Engineer: What is the target, and where does the binder sit?

Analyst: It is a RuvA family Holliday junction DNA helicase protein from Tetragenococcus muriaticus, possibly just one domain. An antibody Fv covers a patch of strand, loop and helix. All structures and binding effects here are model predictions, so experiments could disagree.

Engineer: The target sequence is: MYEYIIGNLTEIYPAYIVVENNGVGYQIASGNPYQYSNQVNQQIKIFVHQVIREDAHTLYGFNTLEEKIYFYA

The starting Fv, numbered sequentially along each chain, is: VH: QVQLEQSGAEVKKPGSSVKVSCKASGPSFSKYDISWVRQAPGQGLEWMGRIEPGMDEINYAQKFQGRVTFTADKSTATSYMELRSLKSEDTAVYYCARWALRKKNGFGFVWGLGTTVTVSS VL: DIVMTQSPLSLPVIPGEPASISCRSSQSLLYSNGKSGLDWYLQKPGQSPQLLIYLASNRASGVPDRFSGSGSGTDFTLTISRVEAEDVGVYYCLQLLSSSSDTFGGGTKLEIK

Backbone model:
């Protein structure tokens, strides 16, 4: 039930990023993590959509609320 | 630091195949992308495609679709590029390049030293 | 496919003088966060390519501040404020808009006059 996450961008992987907030590292799936390459160790705000399945909890990340709404329209 | 070790030079006949290896050495990390790029003598860089072993994602450049196969062995951190039905135009230096995760300092590509493949009769 | 066009093809310079290299893409390279998926590489004689600039304008680690990148969308420029002898080689732009298809520019050979 997260709308967005604000935190430190600590890691970038081919399919996701990690944003750290208050000692918690959030794994956020991204279609293009490379776009954040210049923001490592900086504060970032990522809008998220949470998908809960029997075998996984996944956060999907978007740059703006509009992008998130359009994707799930 | 990640370093990429490529297999040695190869001389091949037209119509044969070549398989070039690219081993990541240095500190291990959980996930990576490998891109393959070639450069014919006196020519520019040409992207051949990429493999993301953790997600079973592979993308081939259209020019190579059907002739090239990328594979990876996660247990040895080694990626492979196999190019089939070789022609003299395939004579080139073949590079692997990979996204290297830098903990505090961002993100960048690391390139292998290249593997020379010569195709001649 | 996205076509990347570099100019000039060859760039002879006198040491200490500025140099400028242009790269144009057939499509916009903008990501949704406003950054552009455009990198600059230098291949020195006999070496593998080295990253200079990423996301159009950010210097890679260890790259001297005489190198700068500018532009957005479709038009990009690499500028060297004062060329040094060690800067000789071939400069390539690379588009990274989609992970499924990357494209290099044709290259610009920088030489000392």
């Amino acid at each position: 039930m997260y709308e967005y996450i604000i935190g430190n961008l600590t890691e970038i992987y081919p399919a996701y990023i990690v944003v750290e907030n208050n000692g918690v590292g959030y794994q956020i799936a991204s279609g293009n993590p490379y776009q954040y390459s210049n923001q490592v160790n900086q504060q970032i705000k990522i809008f998220v959509h949470q998908v809960i399945r029997e075998d996984a909890h996944t956060l999907y990340g978007f740059n703006t609320l509009e992008e998130k709404i359009y994707f799930y329209a | 630091q990640v370093q990429l070790e490529q297999s040695g030079a190869e001389v091949k006949k037209p119509g044969s195949s070549v398989k070039v290896s690219c081993k990541a050495s240095g500190p291990s990390f959980s996930k990576y992308d490998i891109s393959w790029v070639r450069q014919a003598p006196g020519q520019g860089l040409e992207w051949m495609g990429r493999i993301e072993p953790g997600m079973d994602e592979i993308n081939y450049a259209q020019k190579f679709q059907g002739r090239v196969t990328f594979t990876a062995d996660k247990s040895t951190a080694t990626s492979y590029m196999e190019l089939r039905s070789l022609k003299s135009e395939d004579t080139a230096v073949y590079y692997c390049a990979r996204w290297a995760l830098r903990k505090k300092n961002g993100f960048g590509f690391v390139w292998g030293l290249g593997t020379t493949v010569t195709v001649s009769s | 496919d996205i076509v990347m066009t570099q100019s000039p093809l060859s760039l002879p310079v006198i040491p200490g003088e500025p140099a400028s290299i242009s790269c144009r893409s057939s499509q916009s390279l903008l990501y949704s966060n406003g950054k552009s998926g455009l990198d600059w590489y230098l291949q020195k004689p006999g070496q593998s390519p080295q990253l200079l600039i990423y996301l159009a304008s950010n210097r890679a680690s260890g790259v001297p501040d005489r190198f700068s990148g500018s532009g957005s969308g479709t038009d990009f420029t690499l500028t060297i404020s004062r060329v040094e002898a060690e800067d000789v080689g071939v400069y390539y732009c690379l588009q990274l808009l989609s992970s499924s298809s990357d494209t290099f520019g044709g290259g610009t050979k920088l030489e000392i006059k």

How do heavy-chain K31I and Y32V with light-chain D39Y alter recognition?

Analyst: Predicted recognition worsens, with no reliable pose. In the starting design, K31 rests against target Y13, Y32 grazes target P14, and D39 hydrogen-bonds to target Y34. A bulky tyrosine may not fit the aspartate's place, but any of the three could be responsible.

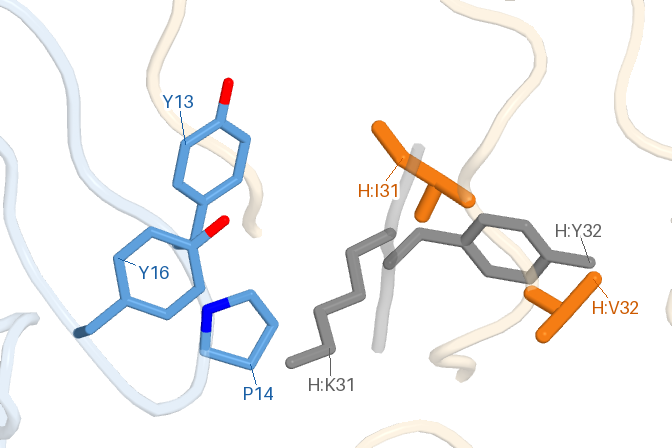
Heavy-chain K31I and Y32V overlaid on the earlier pose near target Y13, P14 and Y16, with old side chains gray, new ones orange and target residues blue. Only one of the repeated predictions is pictured each time, with dashes for its possible hydrogen bonds; the description keeps to bonds found in a majority of the models.

Engineer: Do heavy-chain E52Q and L101D weaken or strengthen binding?

Analyst: Modelled binding weakens sharply, and the pose becomes uncertain. E52 only brushes target P14 and A15, while L101 in CDR-H3 packs against target I12 and Y13. Putting a charge against those nonpolar surfaces is plausibly costly, though it isn't tested alone.

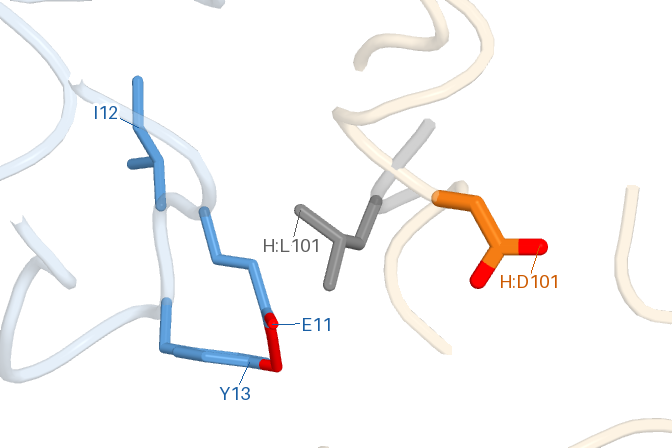
Heavy-chain L101D near target E11, I12 and Y13.

Engineer: Are heavy-chain L101I with light-chain L96Y and L97H expected to increase affinity?

Analyst: Yes, an increase is expected, and this becomes the current lead. I101 keeps target I12 but leaves Y13. In CDR-L3, Y96 meets target Y34 as the leucine did, while H97 loses the backbone hydrogen bond to target N32. Light-chain D39 and L55 also let go of target Y34. These contacts don't explain the gain.

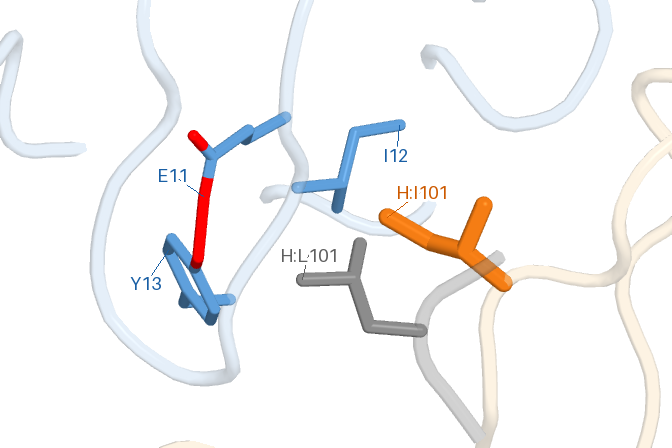
Heavy-chain L101I near target E11, I12 and Y13.

Engineer: What do light-chain Y31P and H97W do to recognition?

Analyst: It is predicted to worsen greatly, leaving no dependable pose. Y31 in CDR-L1 lies against target N32 and Q35, and H97 skims N32. Proline removes an aromatic face and constrains the backbone, while tryptophan adds bulk; either might disrupt the fit.

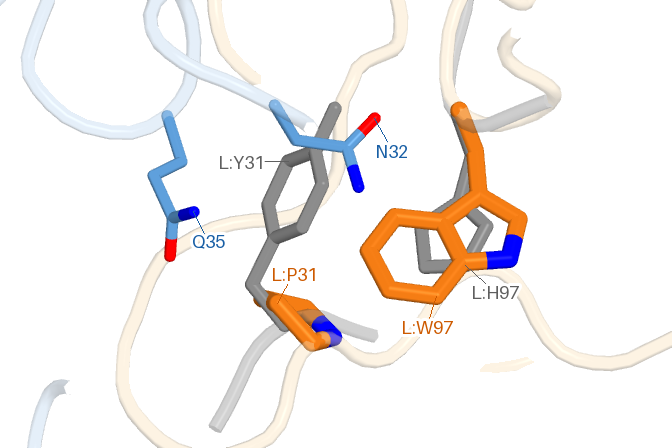
Light-chain Y31P and H97W overlaid on the earlier pose near target N32 and Q35.

Engineer: Does heavy-chain F107Y weaken or strengthen binding?

Analyst: Neither; predicted binding is steady, so the lead stands. F107 has no consistent contact in this lead, whereas tyrosine reaches target Y34 and S37. The added hydroxyl seems tolerated without being useful.

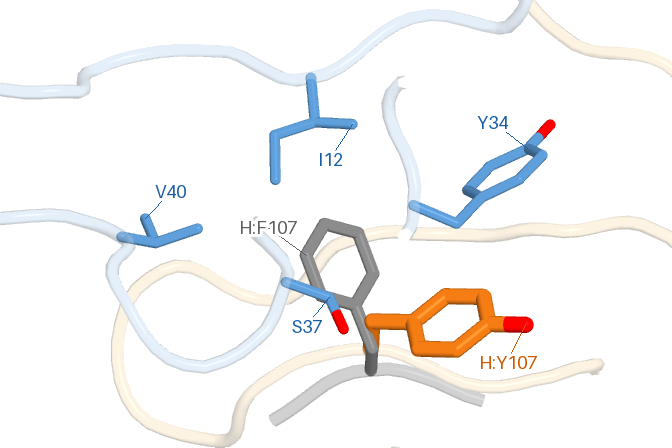
Heavy-chain F107Y near target I12, Y34, S37 and V40.

Engineer: Should heavy-chain K31N and F107N with light-chain H97S raise affinity?

Analyst: No; a decrease is expected, with no trustworthy pose. Of the three original residues, only K31 has a firm contact, with target Y13. Asparagine may be too short to replace lysine's long carbon chain there, but the cause isn't isolated.

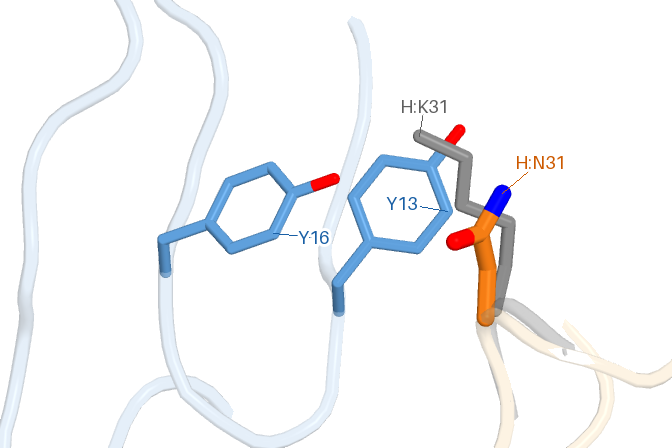
Heavy-chain K31N near target Y13 and Y16.

Engineer: How does recognition respond to light-chain Y31P, N33D and K35V?

Analyst: It worsens greatly in the model, and no clear pose emerges. Besides Y31's packing, this puts at risk N33's hydrogen bond to the target Q35 backbone and K35's slight contact with target Q35 and N38. Aspartate cannot donate a hydrogen bond as asparagine can. Y31P features in both large light-chain setbacks, though never alone.

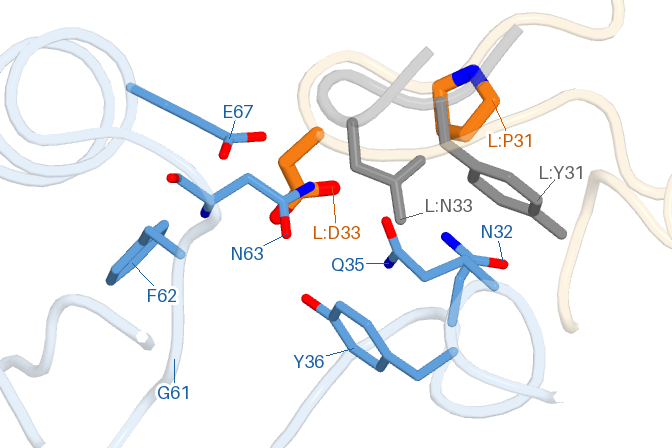
Light-chain N33D and Y31P overlaid on the earlier pose near target N32, Q35, Y36, N63 and E67.

Engineer: Is binding weaker or stronger with heavy-chain D33E and F107N plus light-chain Y96L?

Analyst: Neither; computed binding holds steady, and the lead stays. D33 packs against target P14, whereas the longer E33 only grazes P14 and Y34. N107 brushes target S37, and L96 loses the contact with target Y34. These positions appear forgiving, unless the effects cancel.

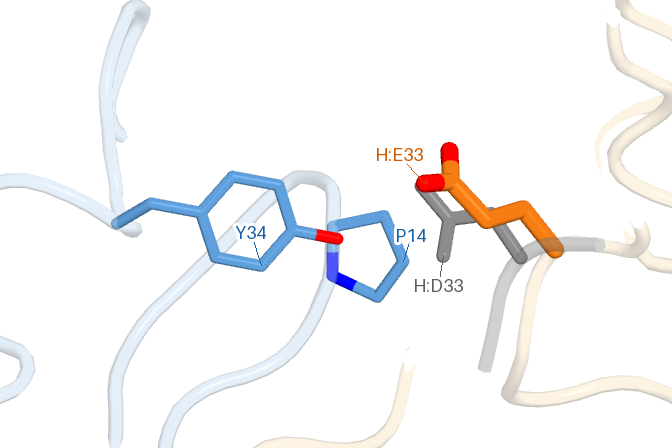
Heavy-chain D33E near target P14 and Y34.

Engineer: Would heavy-chain W99L and light-chain S32Y be expected to raise affinity?

Analyst: No; a large decrease is expected, without a credible pose. W99 lays its broad ring against target Y34, and S32 hydrogen-bonds to target N63 and E67. Leucine offers less surface, and tyrosine probably overshoots the serine's partners. Their shares can't be separated.

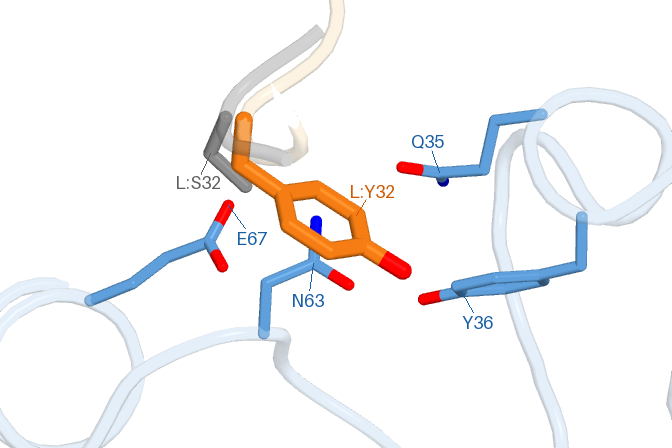
Light-chain S32Y overlaid on the earlier pose near target Q35, Y36, N63 and E67.

Engineer: How does light-chain L55T change recognition?

Analyst: Predicted recognition worsens, and the pose is in doubt. L55 in CDR-L2 nestles against target Q35, S37 and N38. This lone substitution suggests that even a polar patch can need leucine's nonpolar bulk, which the shorter threonine lacks.

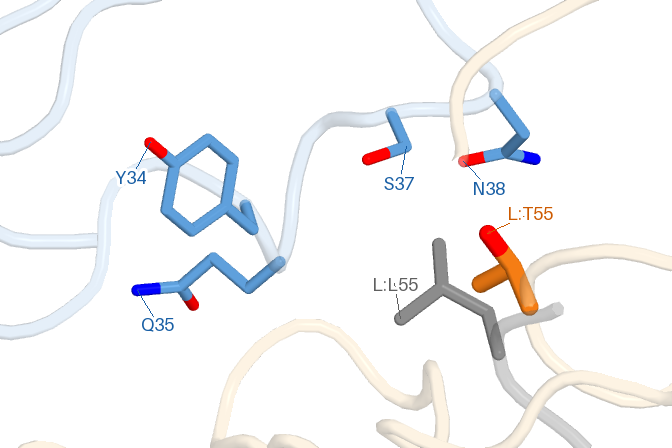
Light-chain L55T near target Y34, Q35, S37 and N38.

Engineer: Do heavy-chain N105K and light-chain K35N weaken or strengthen binding?

Analyst: They strengthen predicted binding, and both enter the current lead. Where K35 merely brushed the target, N35 hydrogen-bonds to target N38 and the Q35 backbone, which suits a compact amide. Position 105 has no stable contact before or after, though an indirect contribution remains possible.

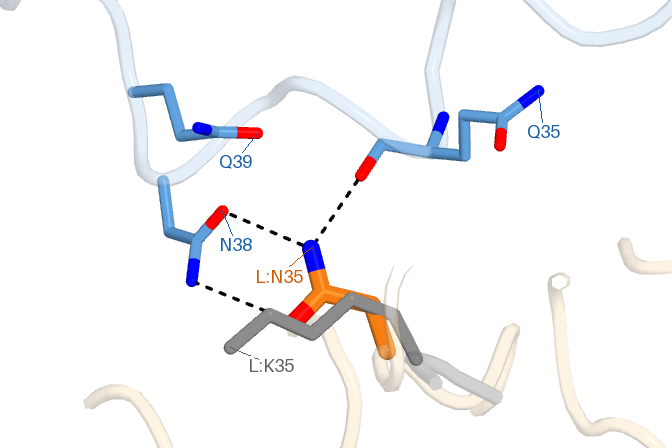
Light-chain K35N near target Q35, N38 and Q39.

Engineer: Is light-chain Y31F expected to increase affinity?

Analyst: Yes, an increase is expected, making this the current lead. Phenylalanine keeps the packing against target N32 and Q35, and light-chain Y96 and H97 gain backbone hydrogen bonds to N32. The ring seems to be what matters, and dropping the hydroxyl may let CDR-L3 settle closer.

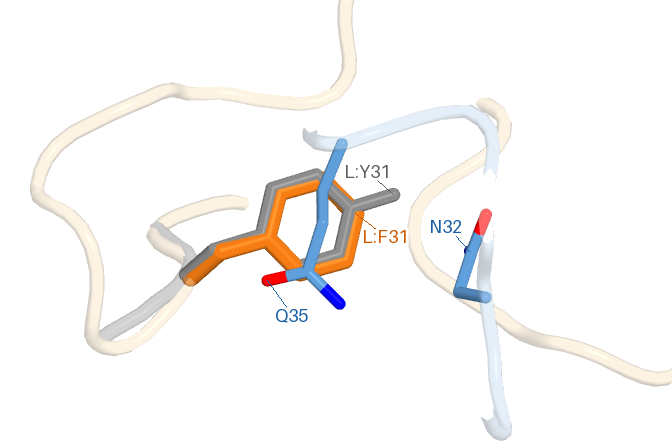
Light-chain Y31F near target N32 and Q35.

Engineer: What happens to recognition with heavy-chain D33S and F107A?

Analyst: It is essentially unchanged in the model, so the lead remains. D33 by now packs against target P14 and hydrogen-bonds to Y34; serine only skims both. F107 covers target I12, S37 and V40, while alanine keeps just S37. Heavy-chain I101 picks up target V40, perhaps compensating.

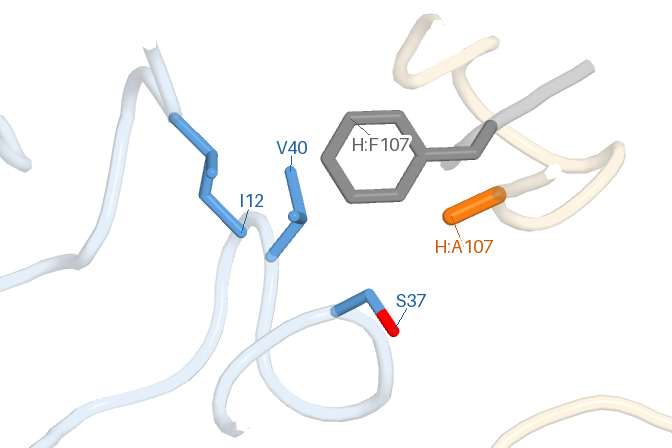
Heavy-chain F107A near target I12, S37 and V40.

Engineer: Do heavy-chain A100I and R102T make binding weaker or stronger?

Analyst: Weaker, by prediction. Neither position has a lasting target contact before or after, so contacts offer no explanation. Two beta-branched residues might reshape CDR-H3.

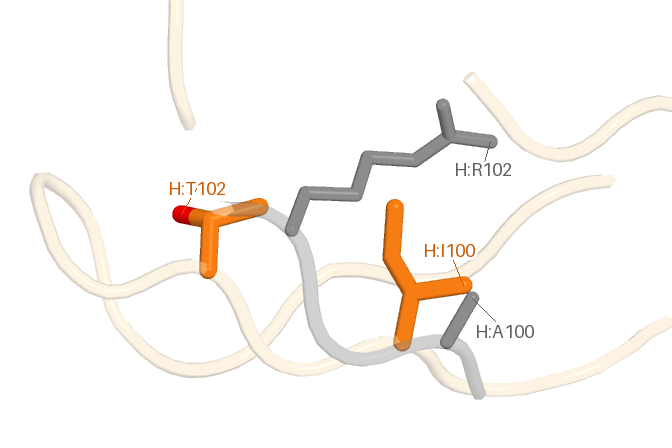
Heavy-chain R102T and A100I, with no target residue close enough to be drawn.

Engineer: Is higher affinity expected from heavy-chain Y32L and light-chain S32V?

Analyst: No; a large decrease is expected, with no convincing pose. Heavy-chain Y32 only grazes target P14, but valine cannot make light-chain S32's side-chain hydrogen bonds to target N63 and E67. Both rounds replacing this serine fare very poorly, although each also carries a second substitution.

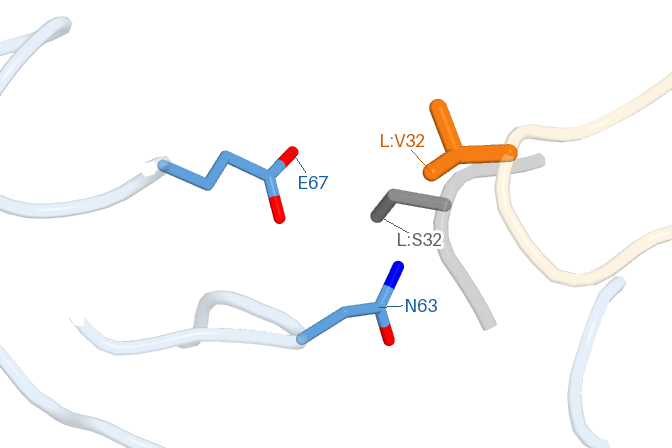
Light-chain S32V near target N63 and E67.

Engineer: Which design comes out best overall?

Analyst: The lead from the Y31F round, carrying heavy-chain L101I and N105K with light-chain Y31F, K35N, L96Y and L97H. Its predicted binding is far better than the start's, with moderate confidence in the interface.

Its sequence is: VH: QVQLEQSGAEVKKPGSSVKVSCKASGPSFSKYDISWVRQAPGQGLEWMGRIEPGMDEINYAQKFQGRVTFTADKSTATSYMELRSLKSEDTAVYYCARWAIRKKKGFGFVWGLGTTVTVSS VL: DIVMTQSPLSLPVIPGEPASISCRSSQSLLFSNGNSGLDWYLQKPGQSPQLLIYLASNRASGVPDRFSGSGSGTDFTLTISRVEAEDVGVYYCLQYHSSSSDTFGGGTKLEIK

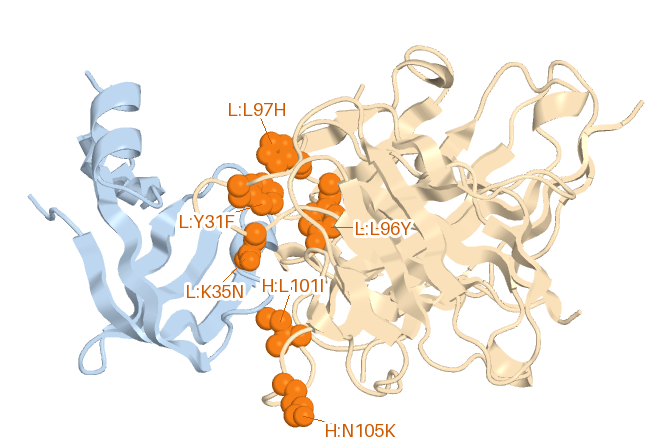
The final complex, with the target pale blue, the binder pale orange and side chains that differ from the start as orange spheres.

Engineer: What does this target want from a binder?

Analyst: On the light chain, the predictions favor phenylalanine at 31 against target N32 and Q35, and leucine at 55 against target Q35, S37 and N38; single substitutions support both. Grouped evidence favors small hydrogen-bonding residues nearby: serine at 32 for target N63 and E67, and asparagines at 33 and 35 for the target Q35 backbone, with 35 also reaching N38.

On the heavy chain, they favor keeping W99 against target Y34, K31 against target Y13, and a nonpolar residue at 101. Heavy-chain 33 and 107 look tolerant. They argue against threonine at light-chain 55 and, less cleanly, against proline at light-chain 31, bulky or nonpolar residues at light-chain 32, aspartate at heavy-chain 101, and pairing heavy-chain A100I with R102T.